# Antibody Fv variants against the Rheinheimera EfeO-type cupredoxin-like domain-containing protein

Target sequence: MSLALPVLAEPALFELQIKDHLFHPSVLYVPAGEKIKLQVLNQDPSPEEFESFSLNREKVILGNGKATLFIGPLQPGRYHFFGEYNPDSAQGVLIALPEAQWQQRRADNAN

Starting Fv, with VH and VL each numbered sequentially: VH: QVQLVQSGAEVKKPGASVKVSCKAFGYTFNKHGIHWVRQAPGQGLEWVGWITPANGIANYAQKFQGRVTMTRDTSISTAYMELSRLRSDDTAVYYCARRQKLLRPLLIWGQGTMVTVSS VL: DIQMTQSPSSVSASVGDRVTIACRASESISGAVNWYQQRPGKAPQLLIYAASNLQSGVPSRFSGSGSGTDFTLTINSLQPEDFATYYCQQAFGSRFTFGGGTKLEIK

Backbone model:
Amino acid sequence: MSLALPVLAEPALFELQIKDHLFHPSVLYVPAGEKIKLQVLNQDPSPEEFESFSLNREKVILGNGKATLFIGPLQPGRYHFFGEYNPDSAQGVLIALPEAQWQQRRADNAN
Amino acid sequence: QVQLVQSGAEVKKPGASVKVSCKAFGYTFNKHGIHWVRQAPGQGLEWVGWITPANGIANYAQKFQGRVTMTRDTSISTAYMELSRLRSDDTAVYYCARRQKLLRPLLIWGQGTMVTVSS
Amino acid sequence: DIQMTQSPSSVSASVGDRVTIACRASESISGAVNWYQQRPGKAPQLLIYAASNLQSGVPSRFSGSGSGTDFTLTINSLQPEDFATYYCQQAFGSRFTFGGGTKLEIK
Repeated sequence: MSLALPVLAEPALFELQIKDHLFHPSVLYVPAGEKIKLQVLNQDPSPEEFESFSLNREKVILGNGKATLFIGPLQPGRYHFFGEYNPDSAQGVLIALPEAQWQQRRADNAN
Repeated sequence: QVQLVQSGAEVKKPGASVKVSCKAFGYTFNKHGIHWVRQAPGQGLEWVGWITPANGIANYAQKFQGRVTMTRDTSISTAYMELSRLRSDDTAVYYCARRQKLLRPLLIWGQGTMVTVSS
Repeated sequence: DIQMTQSPSSVSASVGDRVTIACRASESISGAVNWYQQRPGKAPQLLIYAASNLQSGVPSRFSGSGSGTDFTLTINSLQPEDFATYYCQQAFGSRFTFGGGTKLEIK
């Protein structure tokens, strides 16, 4: 077991896009219990700020720019986020799934 | 010594507008949002909205949409709140406050500006 | 918008008493509650942030607790300077809201 494990594993990468003051996807599924890398790509010419109390993260993303956030390890649950500059439209939720449910979701969507 | 200093008291007639200023000292003005909170005499605190000084983007409570405008002048580190079409129930003390990052409390408050609307 | 229901609206107490003030959110807000003290004629001052964190310079007789929807502020062993009005406020959503306030009066 321990002899086969890598010394360090790269965090799983997830992508979030901003377009027309909306997050895409607005519901993002991630594994609980491990650190993840979230890359936010702003495809609007105006700036946005990713804001989340429950994730303890805030980050300005310049117009046509990108930003990287490292999140977790998270407990299983729902983590609301929004765009601070366009909060009426830019809304989303990050759902951290338990290991078994995460693996099931990956198996179901492997196409 | 972080400080917010507001403009003096105003007396207005119904239908008029008022513009309250909030000058920031002791920190980088562009790095923190400025919130506005009002309090009618004998009443509780009511959130009006906030502005991001770096780019001038503002967001308002629904109650004030269409009547409030928040602006800033970064060259003098000053935020402004303008409330139009005043009514007697807009009589209140208006506070500016600086929001702290991440956990979002309103730590630094101005001294308040009394706005009285009477015929 | 997230409503904050604060109770009681007023309380009469003596120096040395313990007072508990409650605040309920209309939906779960992940501990995003701040508490403010306001003395007559003064701007509000932050006491507690993120439900339970004591702001620097605030006496240890103040404490906050709660999660989800139900939050409390406790003042242990009241002092004369504690007679003021107290507000909770949610910082979870894009728009902030305050509780209605609790006026703490000397008995």

All structures and binding outcomes here are computed predictions, and none has been checked by experiment.

## CDR-L1, CDR-L3 and CDR-H2

I'd call VL A32->P with VL S94->T a heavy loser for predicted binding, compared with the starting Fv. Before the change, VL A32 rests against target F53 and VL S94 against target F82 and P87. The variant yields no reliable model of the complex, so its contacts are unknown and neither mutation can be singled out.

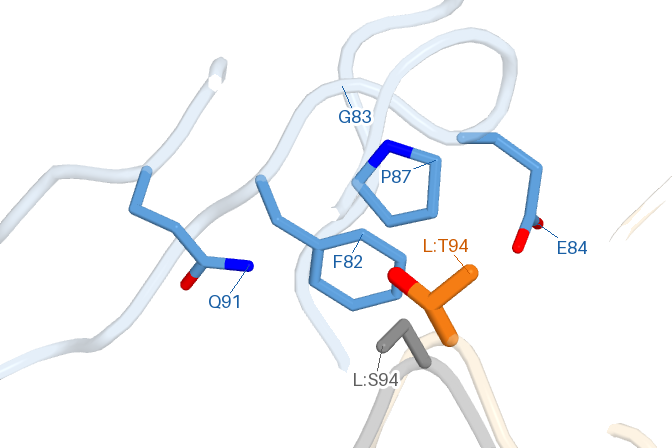
VL S94->T laid onto the starting pose near target F82, G83, E84, P87 and Q91, with the old side chain gray, the new one orange and target residues blue. Dashes in these pictures mark polar contacts in a single prediction; the text goes by what most predictions agree on, which may be fewer bonds.

The VL S30->D variant's predicted affinity rises above that of the starting Fv, making it the incumbent, or best design so far. This CDR-L1 serine only grazes target F53 and S54, whereas aspartate packs against F53. The fuller contact may explain the gain, which comes even though VH K101 stops packing against target E58.

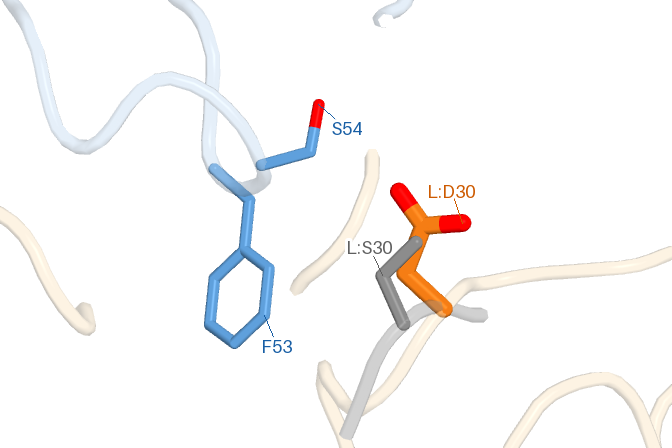
VL S30->D beside target F53 and S54.

Modelling of VH N55->L against the target places it level with the incumbent, and it is not kept. In CDR-H2, asparagine hydrogen-bonds to target Y85, while leucine lies against target P47 and Y85. A polar bond seems to be traded for nonpolar contact of similar worth.

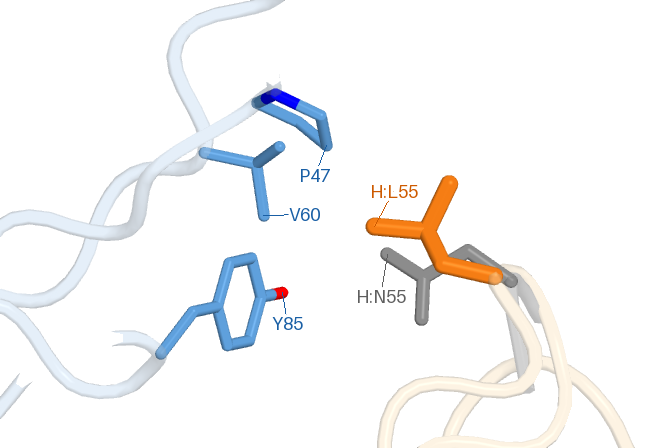
VH N55->L with target P47, V60 and Y85.

With the incumbent as the baseline, VL F92->L plus VL S94->P sharply lowers predicted affinity. VL F92 contacts target H80, but the leucine meets target F53 instead. In the incumbent, VL S94 hydrogen-bonds to both the backbone and side chain of target E84. Proline, which cannot donate a hydrogen bond, loses both while still touching target F82 and P87. Either CDR-L3 change could be costly, and renewed packing of VH K101 against target E58 does not compensate.

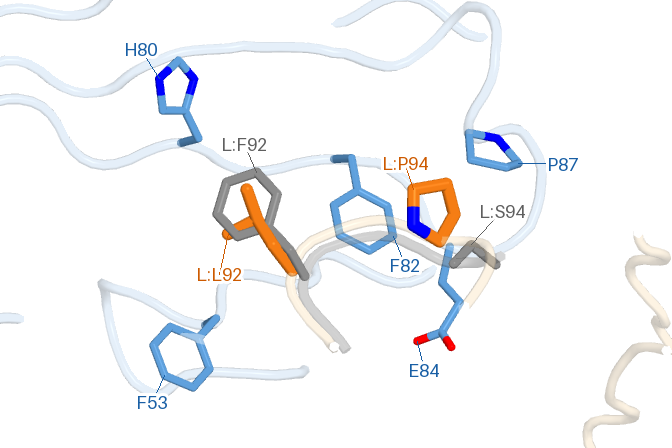
VL F92->L and VL S94->P among target F53, H80, F82, E84 and P87.

## CDR-H3 and CDR-L1

I'd expect VH R99->H to be a loser for binding by a wide margin. The CDR-H3 arginine forms a salt bridge with target E84, and with histidine no dependable binding pose emerges. Histidine is shorter and mostly uncharged, so it probably cannot serve the carboxylate in the same way.

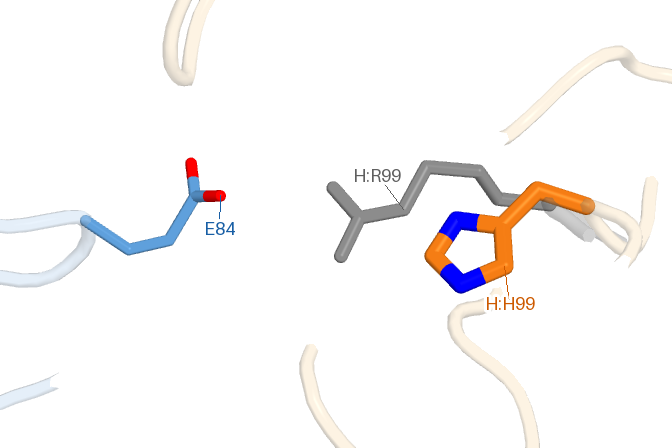
VH R99->H laid onto the incumbent's pose beside target E84.

The predicted affinity of the VH L102->S and VH L103->I variant sinks far below the incumbent's. VH L102 lies along target R57 and E58, with a backbone hydrogen bond to E58, and VH L103 leans on target F53. Serine removes nonpolar surface and isoleucine moves a branch next to the backbone, but the variant cannot be placed on the target with confidence, leaving the cause open.

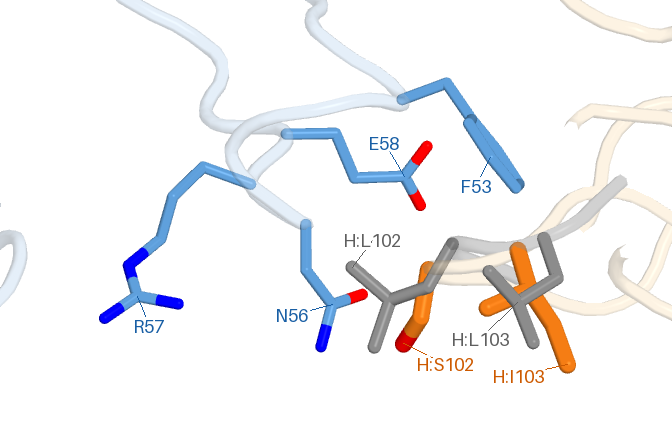
VH L102->S and VH L103->I near target F53, N56, R57 and E58.

Prediction places VL G31->A below the incumbent. Both glycine and alanine merely brush target F53, but the backbone hydrogen bond from VH L102 to target E58 disappears. The added methyl may shift CDR-L1 and its neighbours, although the local contacts do not explain the loss.

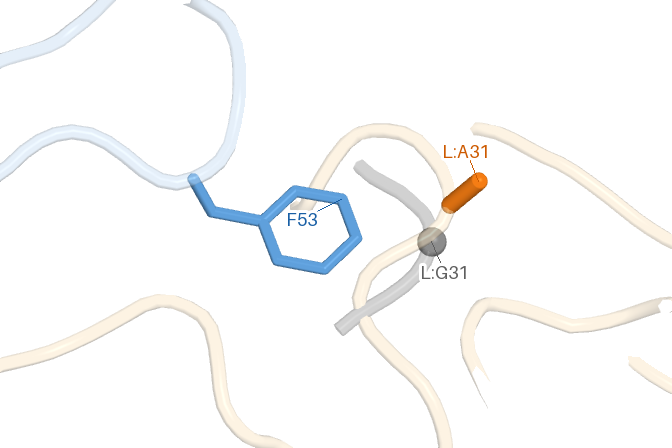
VL G31->A next to target F53.

## The VH loops near target E49, Y85 and E58

Relative to the incumbent, VH G33->Y with VH N55->L raises predicted affinity, and both mutations are carried forward. VH G33 in CDR-H1 has no lasting target contact, while tyrosine hydrogen-bonds to target E49 and packs against E49 and E84. VH L55 again swaps a hydrogen bond for packing with target P47 and Y85. Elsewhere, VH W50 gains contact with target Y85, and VL S94 loses its packing with target F82. Since the leucine alone is neutral, the gain likely comes from the tyrosine or from the pair together.

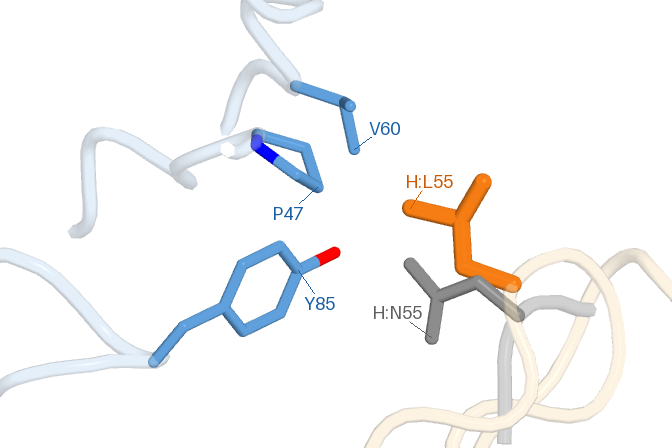
VH N55->L in the double variant, with target P47, V60 and Y85.

I'd call VH Y33->P with VL G93->T neutral for predicted binding, so the incumbent stays. Proline gives up the tyrosine's contacts with target E49 and E84, and VL position 93 skims target F82 with either side chain. The contacts do not explain why this costs so little, and the result cautions against treating VH Y33 as essential.

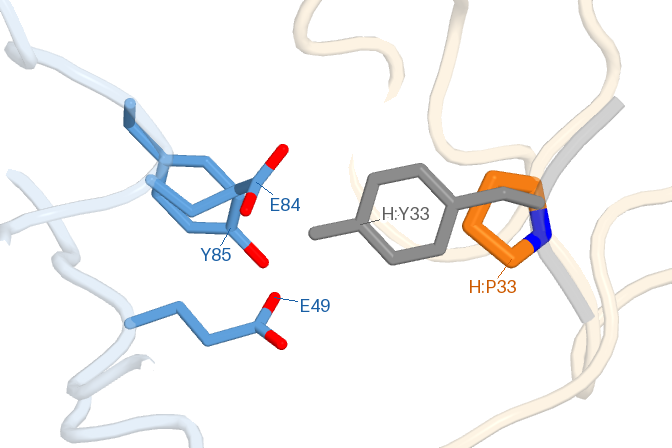
VH Y33->P facing target E49, E84 and Y85.

The VH L102->G variant's computed affinity stays about level with the incumbent's, and leucine is retained. Packing against target R57 and E58 is lost, while glycine makes a backbone hydrogen bond to E58 that the current incumbent lacks. That bond may offset the loss, or the side chain may simply contribute little.

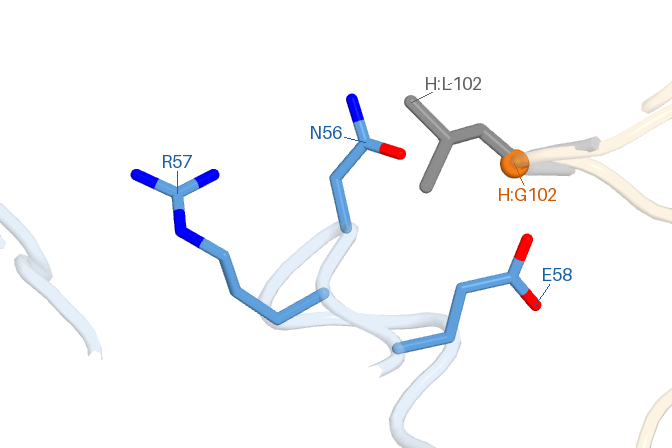
VH L102->G alongside target N56, R57 and E58.

## The VL loops near target F53, E84 and D88

Modelling of VL A32->F with VL S94->P places the variant far below the incumbent. VL A32 sits against target F53, and VL S94 hydrogen-bonds to target E84 while packing with E84 and P87. No trustworthy pose is found for the variant. Crowding by the phenyl ring and loss of the serine's bonds are both plausible causes.

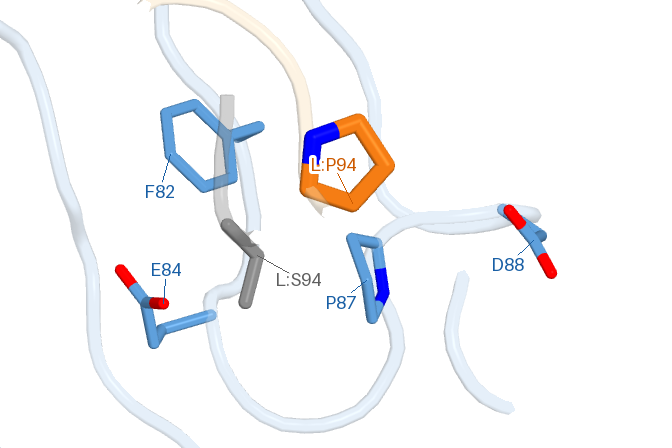
VL S94->P near target F82, E84, P87 and D88.

With the incumbent as the baseline, VL S94->N lowers predicted affinity. Asparagine keeps the hydrogen bond to the backbone of target E84 and the contact with P87, but loses the bond to the E84 side chain and the packing there. The salt bridge from VL R95 to target D88 also goes. Serine's compact hydroxyl appears to fit better than the longer amide.

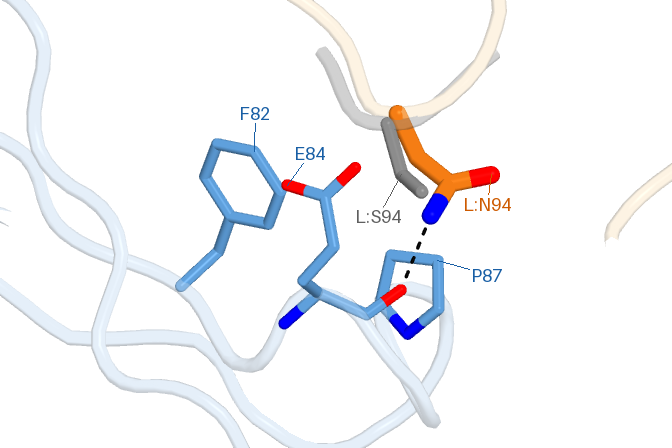
VL S94->N with target F82, E84 and P87.

I'd expect VL R95->S to be neutral for binding, and it is not adopted. Arginine forms a salt bridge with target D88, whereas serine makes no persistent contact. This charge pair seems dispensable, which suggests that the preceding variant suffers mainly from its changes at target E84.

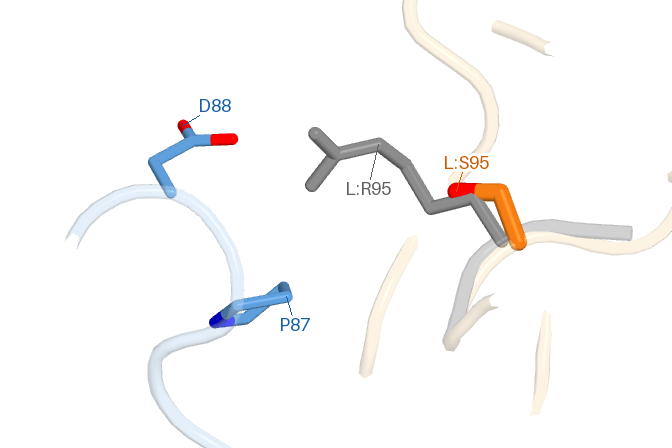
VL R95->S beside target P87 and D88.

The VL A32->V variant's predicted affinity falls far below the incumbent's. Both side chains contact target F53, so no lost partner accounts for the drop. The likely problem is room, as valine adds two methyl groups close to the aromatic ring. That reading also fits the poor double variants carrying proline or phenylalanine here.

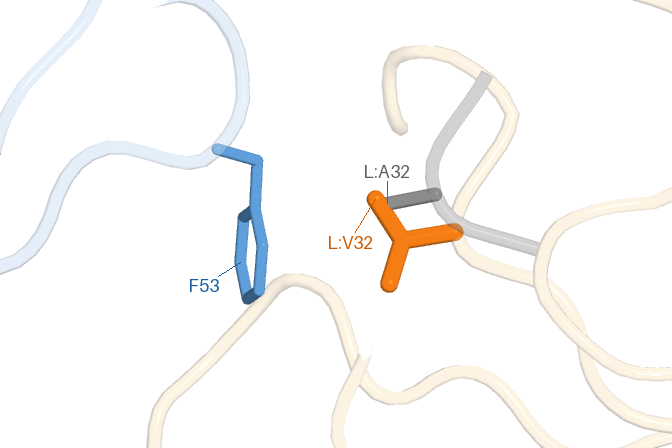
VL A32->V against target F53.

## CDR-H3 and CDR-L3 near target N56 and F82

Prediction puts VH L102->I level with the incumbent, which is kept. Leucine's packing with target R57 and E58 vanishes, and isoleucine finds no stable contact in its place. Together with the glycine variant, this suggests that the side chain matters little here.

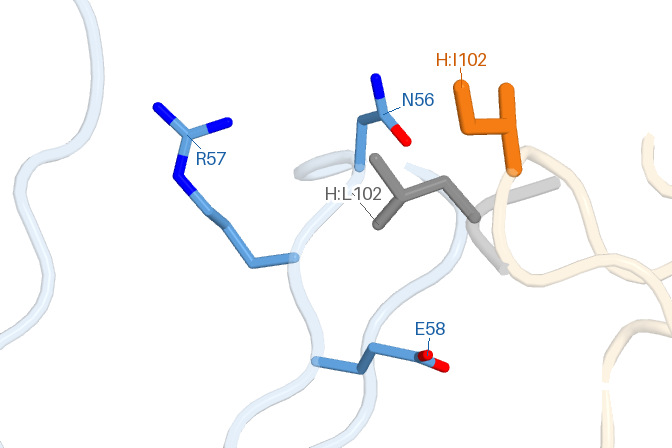
VH L102->I near target N56, R57 and E58.

Compared with the incumbent, VH L103->M raises predicted affinity and is carried forward. Leucine contacts target F53, and methionine keeps that contact while also reaching target N56. Its longer, unbranched and flexible side chain probably follows this surface more closely.

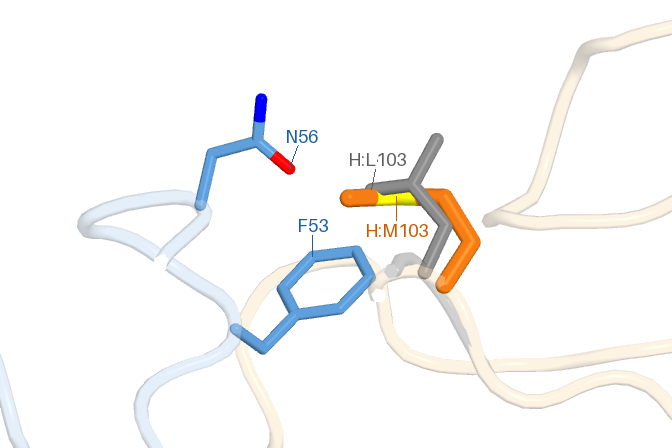
VH L103->M with target F53 and N56.

I'd call VL G93->A neutral for predicted binding, so glycine stays. Either residue makes only glancing contact with target F82. The neighbouring VL S94 regains its packing with target F82, without evident benefit.

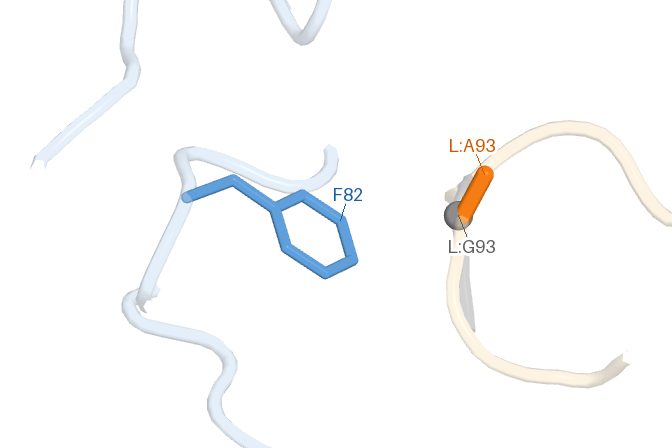
VL G93->A beside target F82.

## The whole interface

The best design carries VL S30->D, VH G33->Y, VH N55->L and VH L103->M. Its predicted binding is far better than that of the starting Fv, and its interface is modelled with confidence.

Best design: VH: QVQLVQSGAEVKKPGASVKVSCKAFGYTFNKHYIHWVRQAPGQGLEWVGWITPALGIANYAQKFQGRVTMTRDTSISTAYMELSRLRSDDTAVYYCARRQKLMRPLLIWGQGTMVTVSS VL: DIQMTQSPSSVSASVGDRVTIACRASESIDGAVNWYQQRPGKAPQLLIYAASNLQSGVPSRFSGSGSGTDFTLTINSLQPEDFATYYCQQAFGSRFTFGGGTKLEIK

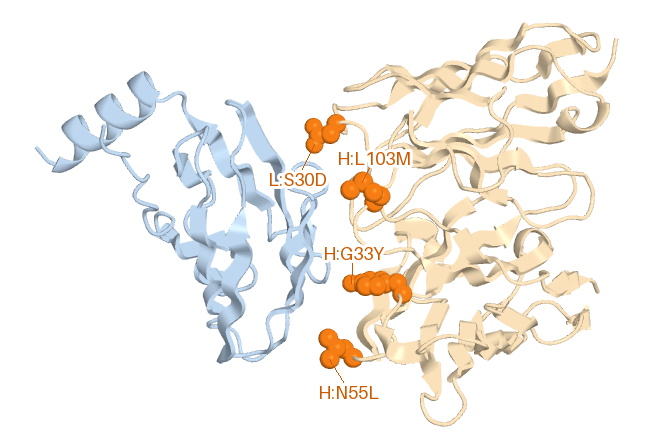
The whole complex, with the target pale blue, the binder pale orange and side chains that differ from the start as orange spheres.

Around target F53, the predictions favor close packing without crowding: a small alanine at VL 32, glycine at VL 31, aspartate at VL 30 and a flexible methionine at VH 103 that also reaches target N56. Around target E84, they favor a long, positive arginine at VH 99 and a small hydrogen-bonding serine at VL 94. VH R104 also pairs with target E51 and E84, though no variant tests it.

Tyrosine at VH 33 and leucine at VH 55 are favored as a pair facing target E49, P47 and Y85, although neither is shown to be indispensable. VH 102, VL 93 and VL 95 tolerate the single substitutions tried. The predictions argue against adding bulk at VL 31 or VL 32, replacing the hydroxyl side chain of VL S94, or giving up the salt bridge from VH R99 to target E84.